The target is an SH3 domain-containing protein from Ascaridoidea: MMTSSENNTSNAEHEIRNDDKTKQICRVLYDFNANADDEITIKAGDCVIIEGRINDDWLYGYTISDKSKTGRFPTTYVTQ

The starting binder is a nanobody (VHH): EVQLVESGGGLVQAGGSLRLSCVASGIIVSLNRLAWYRQPPGNERDWVATIKGGIIWYADSVKGRFTVSRDNAKNTLYLQMNSLEPEDTATYYCWDFDNDIWGQGTLVTVSS

Computed backbone of the complex, before any changes:
């Protein structure tokens, strides 16, 4: 069953990743500065690709602007 | 050419354990961002875990039960799966983020 929750975030941006079957793209609402090695800094106005959920408070993924920025960030800081 | 080959899947009873292997060629396992994904029958692939350098991230559904490790001498990524549940039944894949290459998958079936 395909999840439909992500259709409203970036159907056009989905075309950027040619074989991403599980990823969703979300916009960053608020700046978050990494405070640990497993966190990434994200900036309001950027987009993130979400690989999955760590828990209620944290998502795992990376920024579109720099794919080397991989790690966790707060769930409430991005649109879903 | 980059290739990833998973193995170690099989039939196991609930509560049991399995270790999956992903043997890599064309990359160096310690340098790449590598992940485990799984696809339950009739469902989409779900993220399981990612390793990059010395850092590992786990999905909430497997944390505390699954462990990722590497053997650099064998250029192999492992997924140790403990306390298996029927809901863990899936084809398990390894994925190289950097080259966007998937393995062929290895089937894990957990019987109740």
């Amino acid at each position: 069953m395909m999840t439909s929750s992500e259709n409203n975030t970036s159907n056009a941006e989905h075309e950027i990743r040619n074989d991403d079957k599980t990823k969703q793209i979300c916009r960053v609402l608020y700046d978050f500065n990494a405070n640990a090695d497993d966190e990434i800094t994200i900036k309001a106005g950027d987009c993130v690709i979400i690989e999955g959920r760590i828990n209620d408070d944290w998502l795992y993924g990376y920024t579109i602007s720099d794919k080397s920025k991989t790690g966790r960030f707060p769930t409430t800081y991005v649109t879903q | 050419e980059v290739q990833l080959v998973e193995s170690g899947g099989g039939l196991v009873q609930a509560g049991g354990s399995l270790r999956l292997s992903c043997v890599a060629s064309g990359i160096i396992v310690s340098l790449n961002r590598l992940a485990w994904y799984r696809q339950p029958p009739g469902n989409e692939r779900d993220w399981v875990a990612t390793i990059k350098g010395g850092i590992i991230w786990y999905a909430d559904s497997v944390k505390g039960r699954f462990t990722v490790s590497r053997d650099n001498a064998k250029n192999t990524l492992y997924l140790q799966m403990n306390s298996l549940e029927p809901e863990d039944t899936a084809t398990y894949y390894c994925w190289d983020f950097d080259n966007d290459i998937w393995g062929q998958g290895t089937l894990v079936t957990v019987s109740s």

Residues are numbered sequentially along each chain, not by an antibody scheme. All structures and binding effects described here are computed predictions, not experimental findings.

The site centres on the target's strands, around Glu51 to Asn55, Tyr60, Tyr62 and Thr70 to Arg72. Target loops add the acidic Asp37 and Asp38, along with Lys67 and Ser68. The nanobody meets this surface with both its CDR loops and its framework. In the framework, Trp47 lies against target Glu51, Gly52, Ile54 and Tyr60, Tyr37 hydrogen-bonds to target Glu51, and Asp60 pairs its backbone with that of target Arg53 and Ile54. Each design mutates the binder and is compared with the baseline, the best design so far.

The first design, D100N, swaps an acid for a neutral amide in CDR3, where binder Asp100 has no lasting contact with the target. The D100N variant is predicted to bind worse. It cannot be placed reliably on the target, so contacts offer no explanation, but with shape nearly unchanged, the lost charge is a plausible cause.

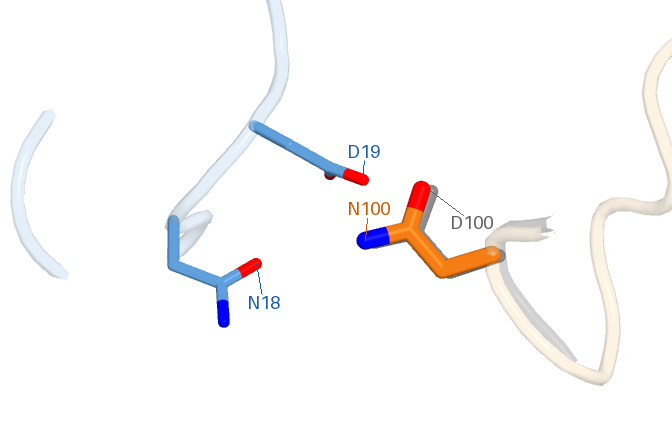
D100N is shown near target Asn18 and Asp19, with the old side chain gray, the new one orange and target residues blue. Dashes in these pictures mark polar contacts in a single prediction; the text follows the consensus of the predictions, so the two can differ.

Next, R33Q and F97V are made together. Binder Arg33, in CDR1, hydrogen-bonds to target Thr70 and the backbone of target Lys67, while Phe97, in CDR3, rests on target Tyr62. Computed against the baseline, the pair is negative for binding. No dependable pose emerges, and either shortened side chain could be responsible.

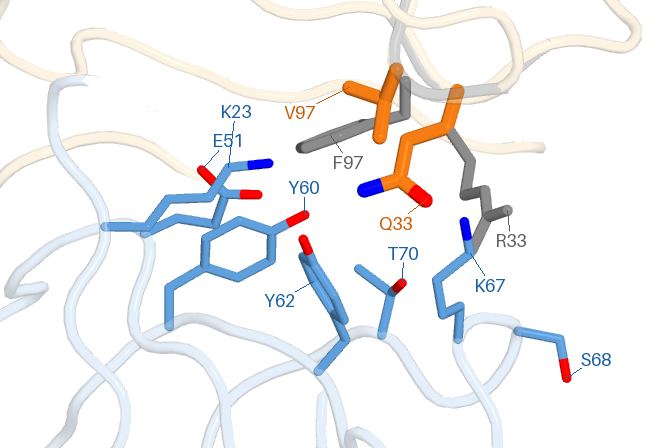
R33Q and F97V are shown with target Glu51, Tyr60, Tyr62, Lys67 and Thr70.

D100L puts a hydrophobic side chain in place of the binder's unpartnered Asp100. With D100L, the binder is expected to hold the target less tightly, and its placement is uncertain. An amide and a hydrocarbon have now both fallen short, which suggests that negative charge is useful here even without a fixed partner.

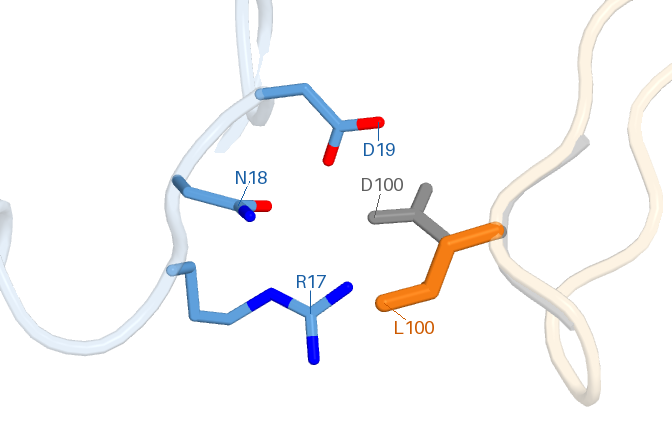
D100L is shown near target Arg17, Asn18 and Asp19.

F97A cuts the binder ring that rests on target Tyr62 back to a methyl group. The F97A variant is predicted to bind far better and becomes the baseline. Ala97 makes no steady contact itself, but the nanobody shifts, and its Arg33 gains a salt bridge to target Glu51 and a hydrogen bond to target Tyr60. Binder Tyr37 switches its hydrogen bond to the backbone of target Glu51, while binder Asp60 loses its salt bridge and backbone bond to target Arg53. The bulky ring may have been keeping the binder from a better fit: a residue can touch the target and still be in the way.

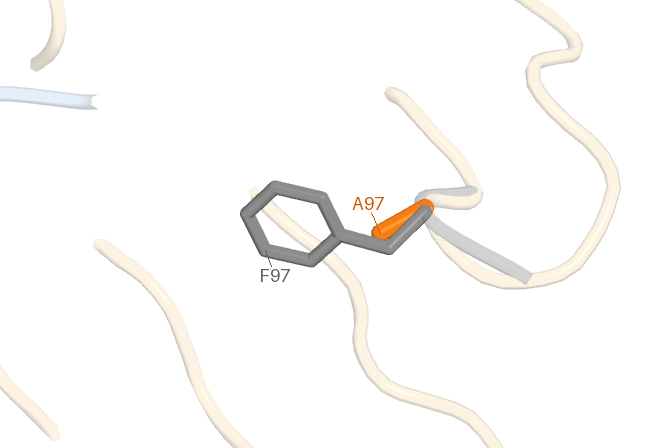
F97A is shown with no target residue close enough to be drawn.

With Ala97 in place, T50L and W57M alter CDR2. Binder Thr50 sits against target Tyr60. Binder Trp57 packs against target Asp38, Tyr60, Thr70 and Gly71, and hydrogen-bonds to the backbone of that aspartate. The computed outcome is strongly negative for binding, with no reliable pose. Methionine lacks tryptophan's flat face and ring NH, and leucine may crowd target Tyr60, but the two effects cannot be separated.

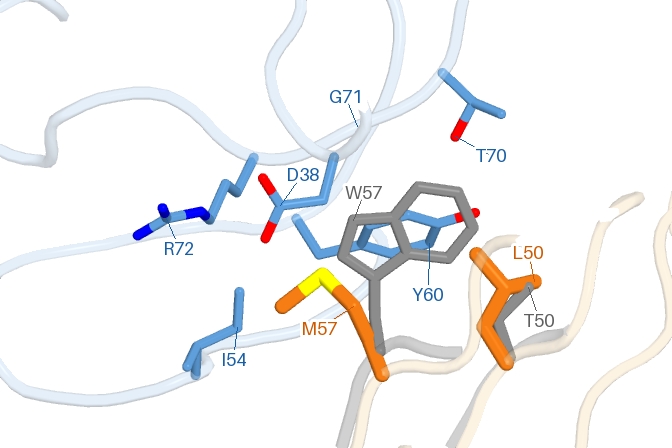
T50L and W57M are shown with target Asp38, Tyr60, Thr70 and Gly71.

W57Y places a smaller aromatic ring in the same spot, while W95V replaces a CDR3 tryptophan that leans on target Glu51. With both, the modelled binder holds the target far less tightly and finds no clear position. Tyrosine may not reproduce the reach and hydrogen-bond geometry of binder Trp57, though losing binder Trp95 could matter as much.

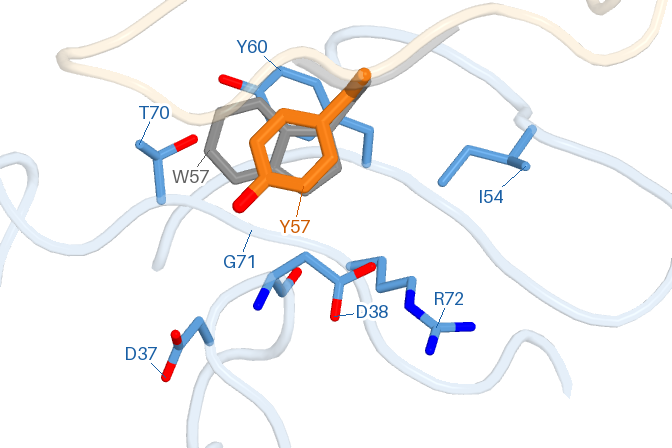
W57Y is shown with target Asp37, Asp38, Tyr60, Thr70 and Gly71.

K52R and W57N change binder Lys52, which hydrogen-bonds to the backbone of target Ser68, and the tryptophan that spans target Asp38 and Tyr60. This variant is predicted to bind far worse, and its contacts cannot be read with confidence. Arginine keeps the charge, whereas asparagine gives up most of the ring's surface, so W57N is the likelier cause, although it is not tested alone.

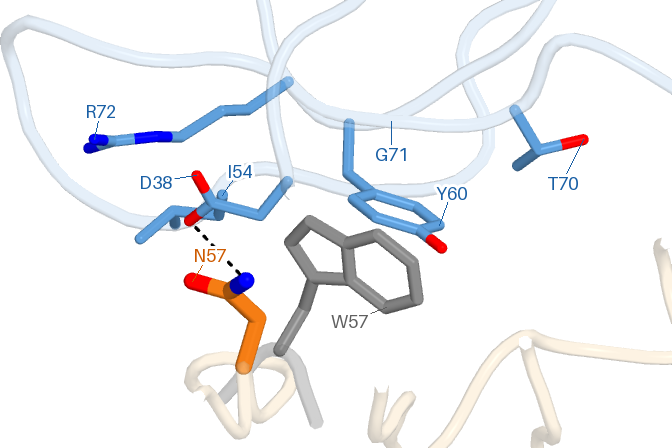
W57N is shown with target Asp38, Tyr60, Thr70 and Gly71.

R33V replaces the binder arginine that now pairs with target Glu51, hydrogen-bonds to target Tyr60 and lies against target Thr70. Computed against the baseline, it is strongly negative for binding. The nanobody adopts a different pose, in which Val33 only grazes target Glu51, Gly52 and Arg53. This single mutation shows the importance of Arg33 directly, probably because a short hydrocarbon can supply neither its reach nor its polar bonds.

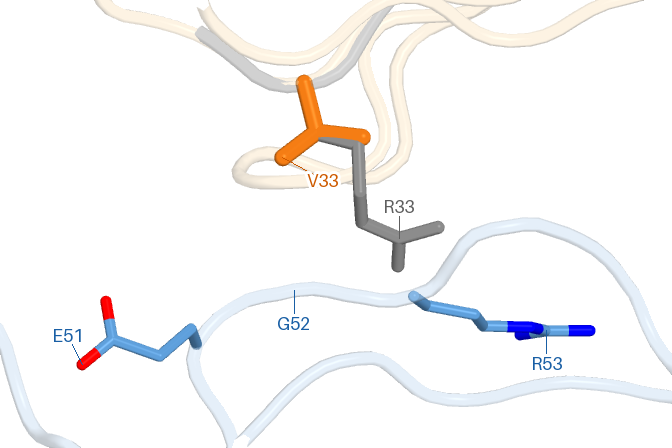
R33V is shown with target Glu51, Gly52 and Arg53.

I55D and W57L come next. Binder Ile55 rests against target Asp37 and Asp38, beside the hydrogen bond from binder Trp57. With these mutations, the binder is expected to attach far less tightly, and no trustworthy pose is found. Leucine's side chain cannot donate that bond, and the new aspartate may be repelled by the target's acidic loop.

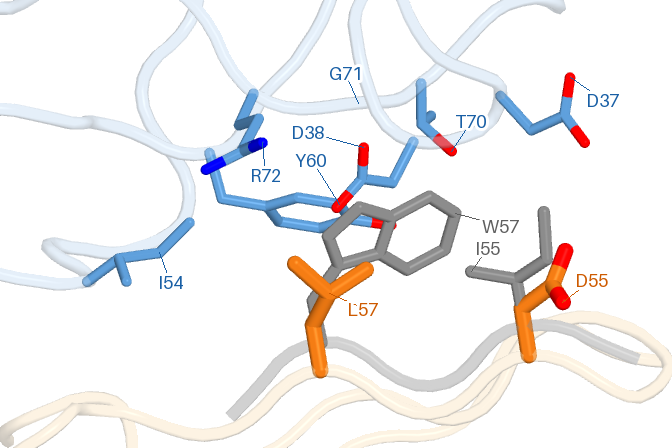
I55D and W57L are shown with target Asp37, Asp38, Tyr60 and Thr70.

I55E puts a longer acid beside target Asp37 and Asp38, and Y58W enlarges a binder residue that only brushes target Ile54. The variant is predicted to bind far worse. Binder Glu55 keeps no steady contact, and Trp58 touches as lightly as the tyrosine did. The pose shifts, giving binder Asp100 a salt bridge to target Lys23 but breaking the hydrogen bonds from binder Arg33 to target Tyr60 and from binder Trp57 to target Asp38. Repulsion from the acidic loop would fit both this design and I55D, though each carries a second mutation.

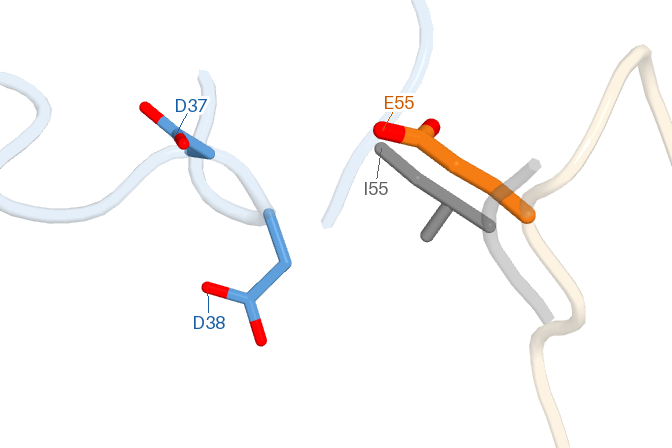
I55E is shown with target Asp37 and Asp38.

W57G removes the binder side chain that covers target Tyr60, Thr70 and Gly71, while Y58R adds a charge at the light contact with target Ile54. The computed result is strongly negative for binding, and the pose is unresolved. Glycine probably leaves a gap and loosens CDR2. Every design lacking binder Trp57 has fared far worse, which points to this ring, although it has never been changed alone.

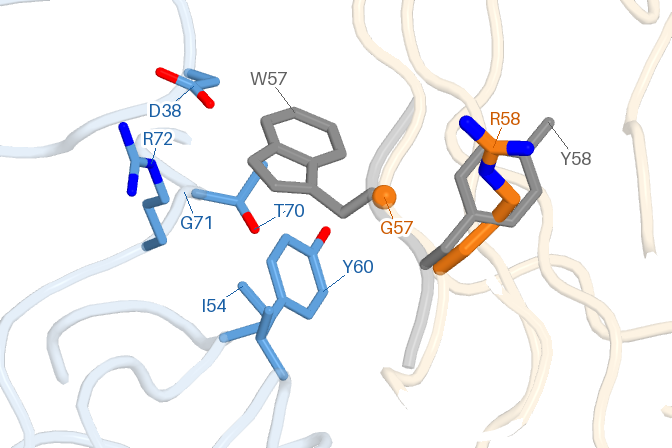
W57G and Y58R are shown with target Asp38, Ile54, Tyr60 and Thr70.

T50S and I55T trim the binder residues that touch target Tyr60 and the target's Asp37 and Asp38, respectively. With this pair, the binder is predicted to bind more tightly, and both mutations join F97A in the baseline. Ser50 still sits against target Tyr60, and Thr55 keeps the contact with target Asp38. A small, neutral, polar side chain may suit the acidic loop better than isoleucine, but no new bond explains the gain, and neither mutation can claim it alone.

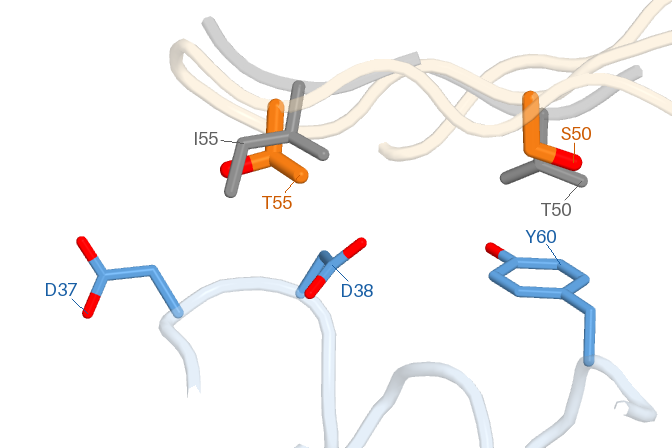
T50S and I55T are shown with target Asp37, Asp38 and Tyr60.

R33K keeps a positive charge where the binder meets target Glu51, Tyr60 and Thr70, and K52T shortens the residue bonded to the backbone of target Ser68. The variant is expected to bind far worse and has no reliable placement. Lysine may be unable to bridge target Glu51 and Tyr60 as arginine's broad guanidinium group does, and threonine may fall short of target Ser68.

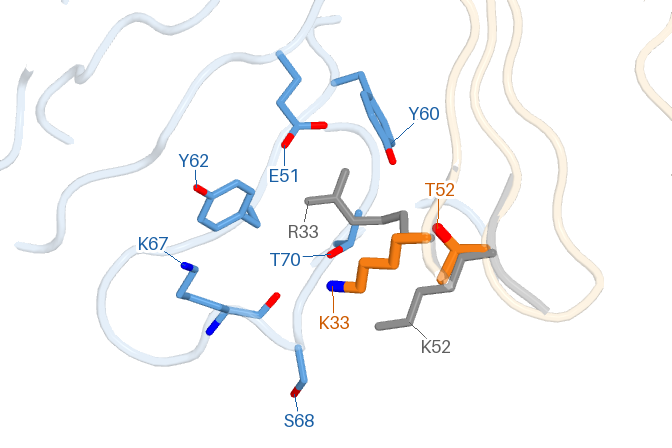
R33K and K52T are shown with target Glu51, Tyr60, Ser68 and Thr70.

G54K and D100E alter binder positions in CDR2 and CDR3 that have no steady target contact. Computed against the baseline, the pair is positive for binding, and both are carried forward. Binder Lys54 finds no partner, but Glu100 forms a salt bridge with target Lys67. In the shifted pose, binder Tyr37 regains its original hydrogen bond to target Glu51, and binder Trp57 settles against target Thr70. Glutamate's extra methylene plausibly brings the charge within reach of the target lysine.

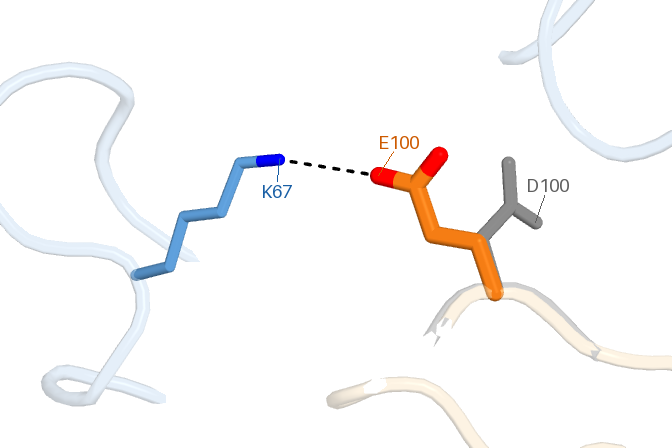
D100E is shown with target Lys67.

R33S and E100W replace the binder residues that form salt bridges with target Glu51 and Lys67, respectively. With both, the modelled binder holds the target far less tightly, and its position is uncertain. Neither new side chain can form an ion pair. The earlier R33V result suggests that losing the arginine could be enough, so the tryptophan's share is unknown.

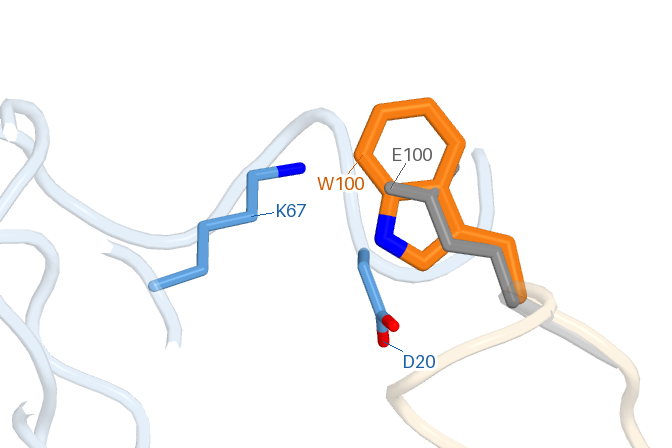
E100W is shown with target Asp20 and Lys67.

K54G returns the binder's unpartnered Lys54 to glycine while keeping Glu100. The K54G variant is predicted to bind about equally well, and the baseline keeps its lysine. The pose shifts, but glycine makes no lasting contact either. Reverting one half of a pair helps assign credit: the earlier gain most likely comes from D100E.

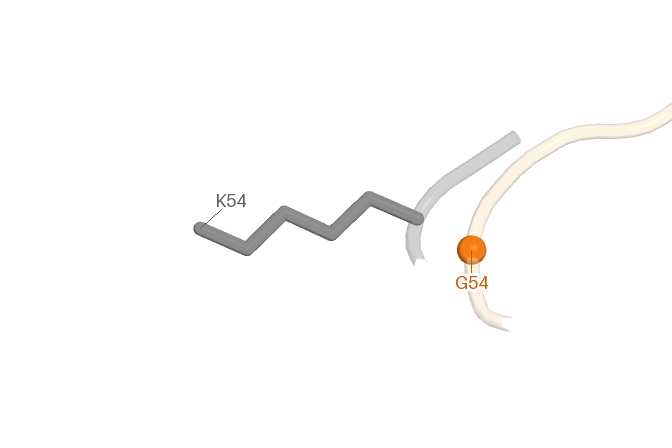
K54G is shown with no target residue near enough to be drawn.

T55S removes a methyl group from the binder's contact with target Asp38, and E100I replaces the acid paired with target Lys67. The computed outcome is negative for binding. Ser55 only skims target Asp37, and Ile100 has no steady partner. The nanobody shifts and gains some packing, but its Arg33 loses the bonds to target Glu51 and Tyr60, and its Lys52 lets go of target Ser68. The loss fits a preference for an acid at binder position 100, though T55S may contribute.

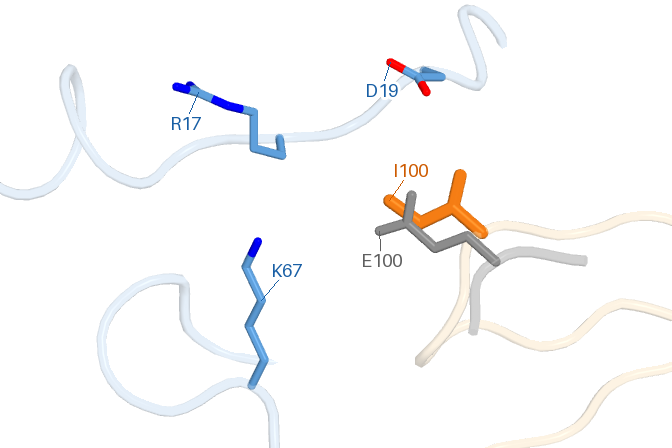
E100I is shown with target Arg17, Asp19 and Lys67.

The best design overall carries T50S, G54K, I55T, F97A and D100E. It is predicted to bind far better than the starting nanobody, and its interface is modelled with confidence.

Its sequence is: EVQLVESGGGLVQAGGSLRLSCVASGIIVSLNRLAWYRQPPGNERDWVASIKGKTIWYADSVKGRFTVSRDNAKNTLYLQMNSLEPEDTATYYCWDADNEIWGQGTLVTVSS

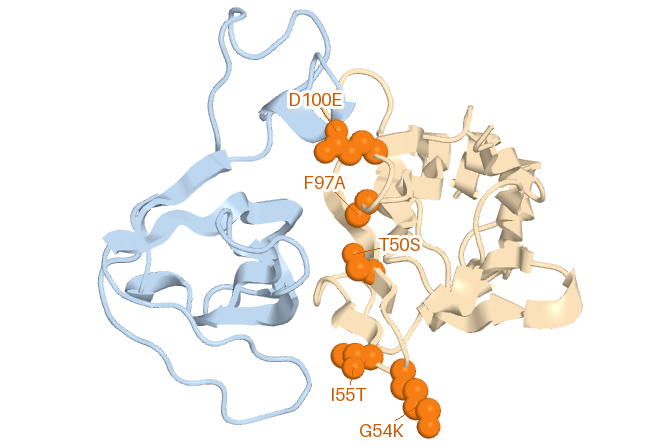
The final complex is shown with the target pale blue, the binder pale orange and the side chains that differ from the start as orange spheres.

Against this target, the predictions favor a binder built around Arg33 and Trp57. The arginine links target Glu51 and Tyr60, while the tryptophan covers target Tyr60, Thr70 and Gly71 and bonds to the backbone of target Asp38. Binder Lys52 adds a hydrogen bond to the backbone of target Ser68. The binder's framework contributes through Tyr37, Trp47 and Asp60 along target Glu51 to Asn55, and through Trp102 against target Asp20, although none of these positions is varied.

Around that core, the predictions favor a small residue at binder position 97 and an acid at 100, preferably glutamate, which reaches target Lys67. Serine at 50 and threonine at 55 are favored as a pair, and position 54 accepts glycine or lysine. They argue against restoring phenylalanine at 97, removing the charge at 100 or replacing Arg33. On the evidence of paired mutations, they also argue against replacing Trp57 or placing an acid at binder position 55, opposite the target's Asp37 and Asp38.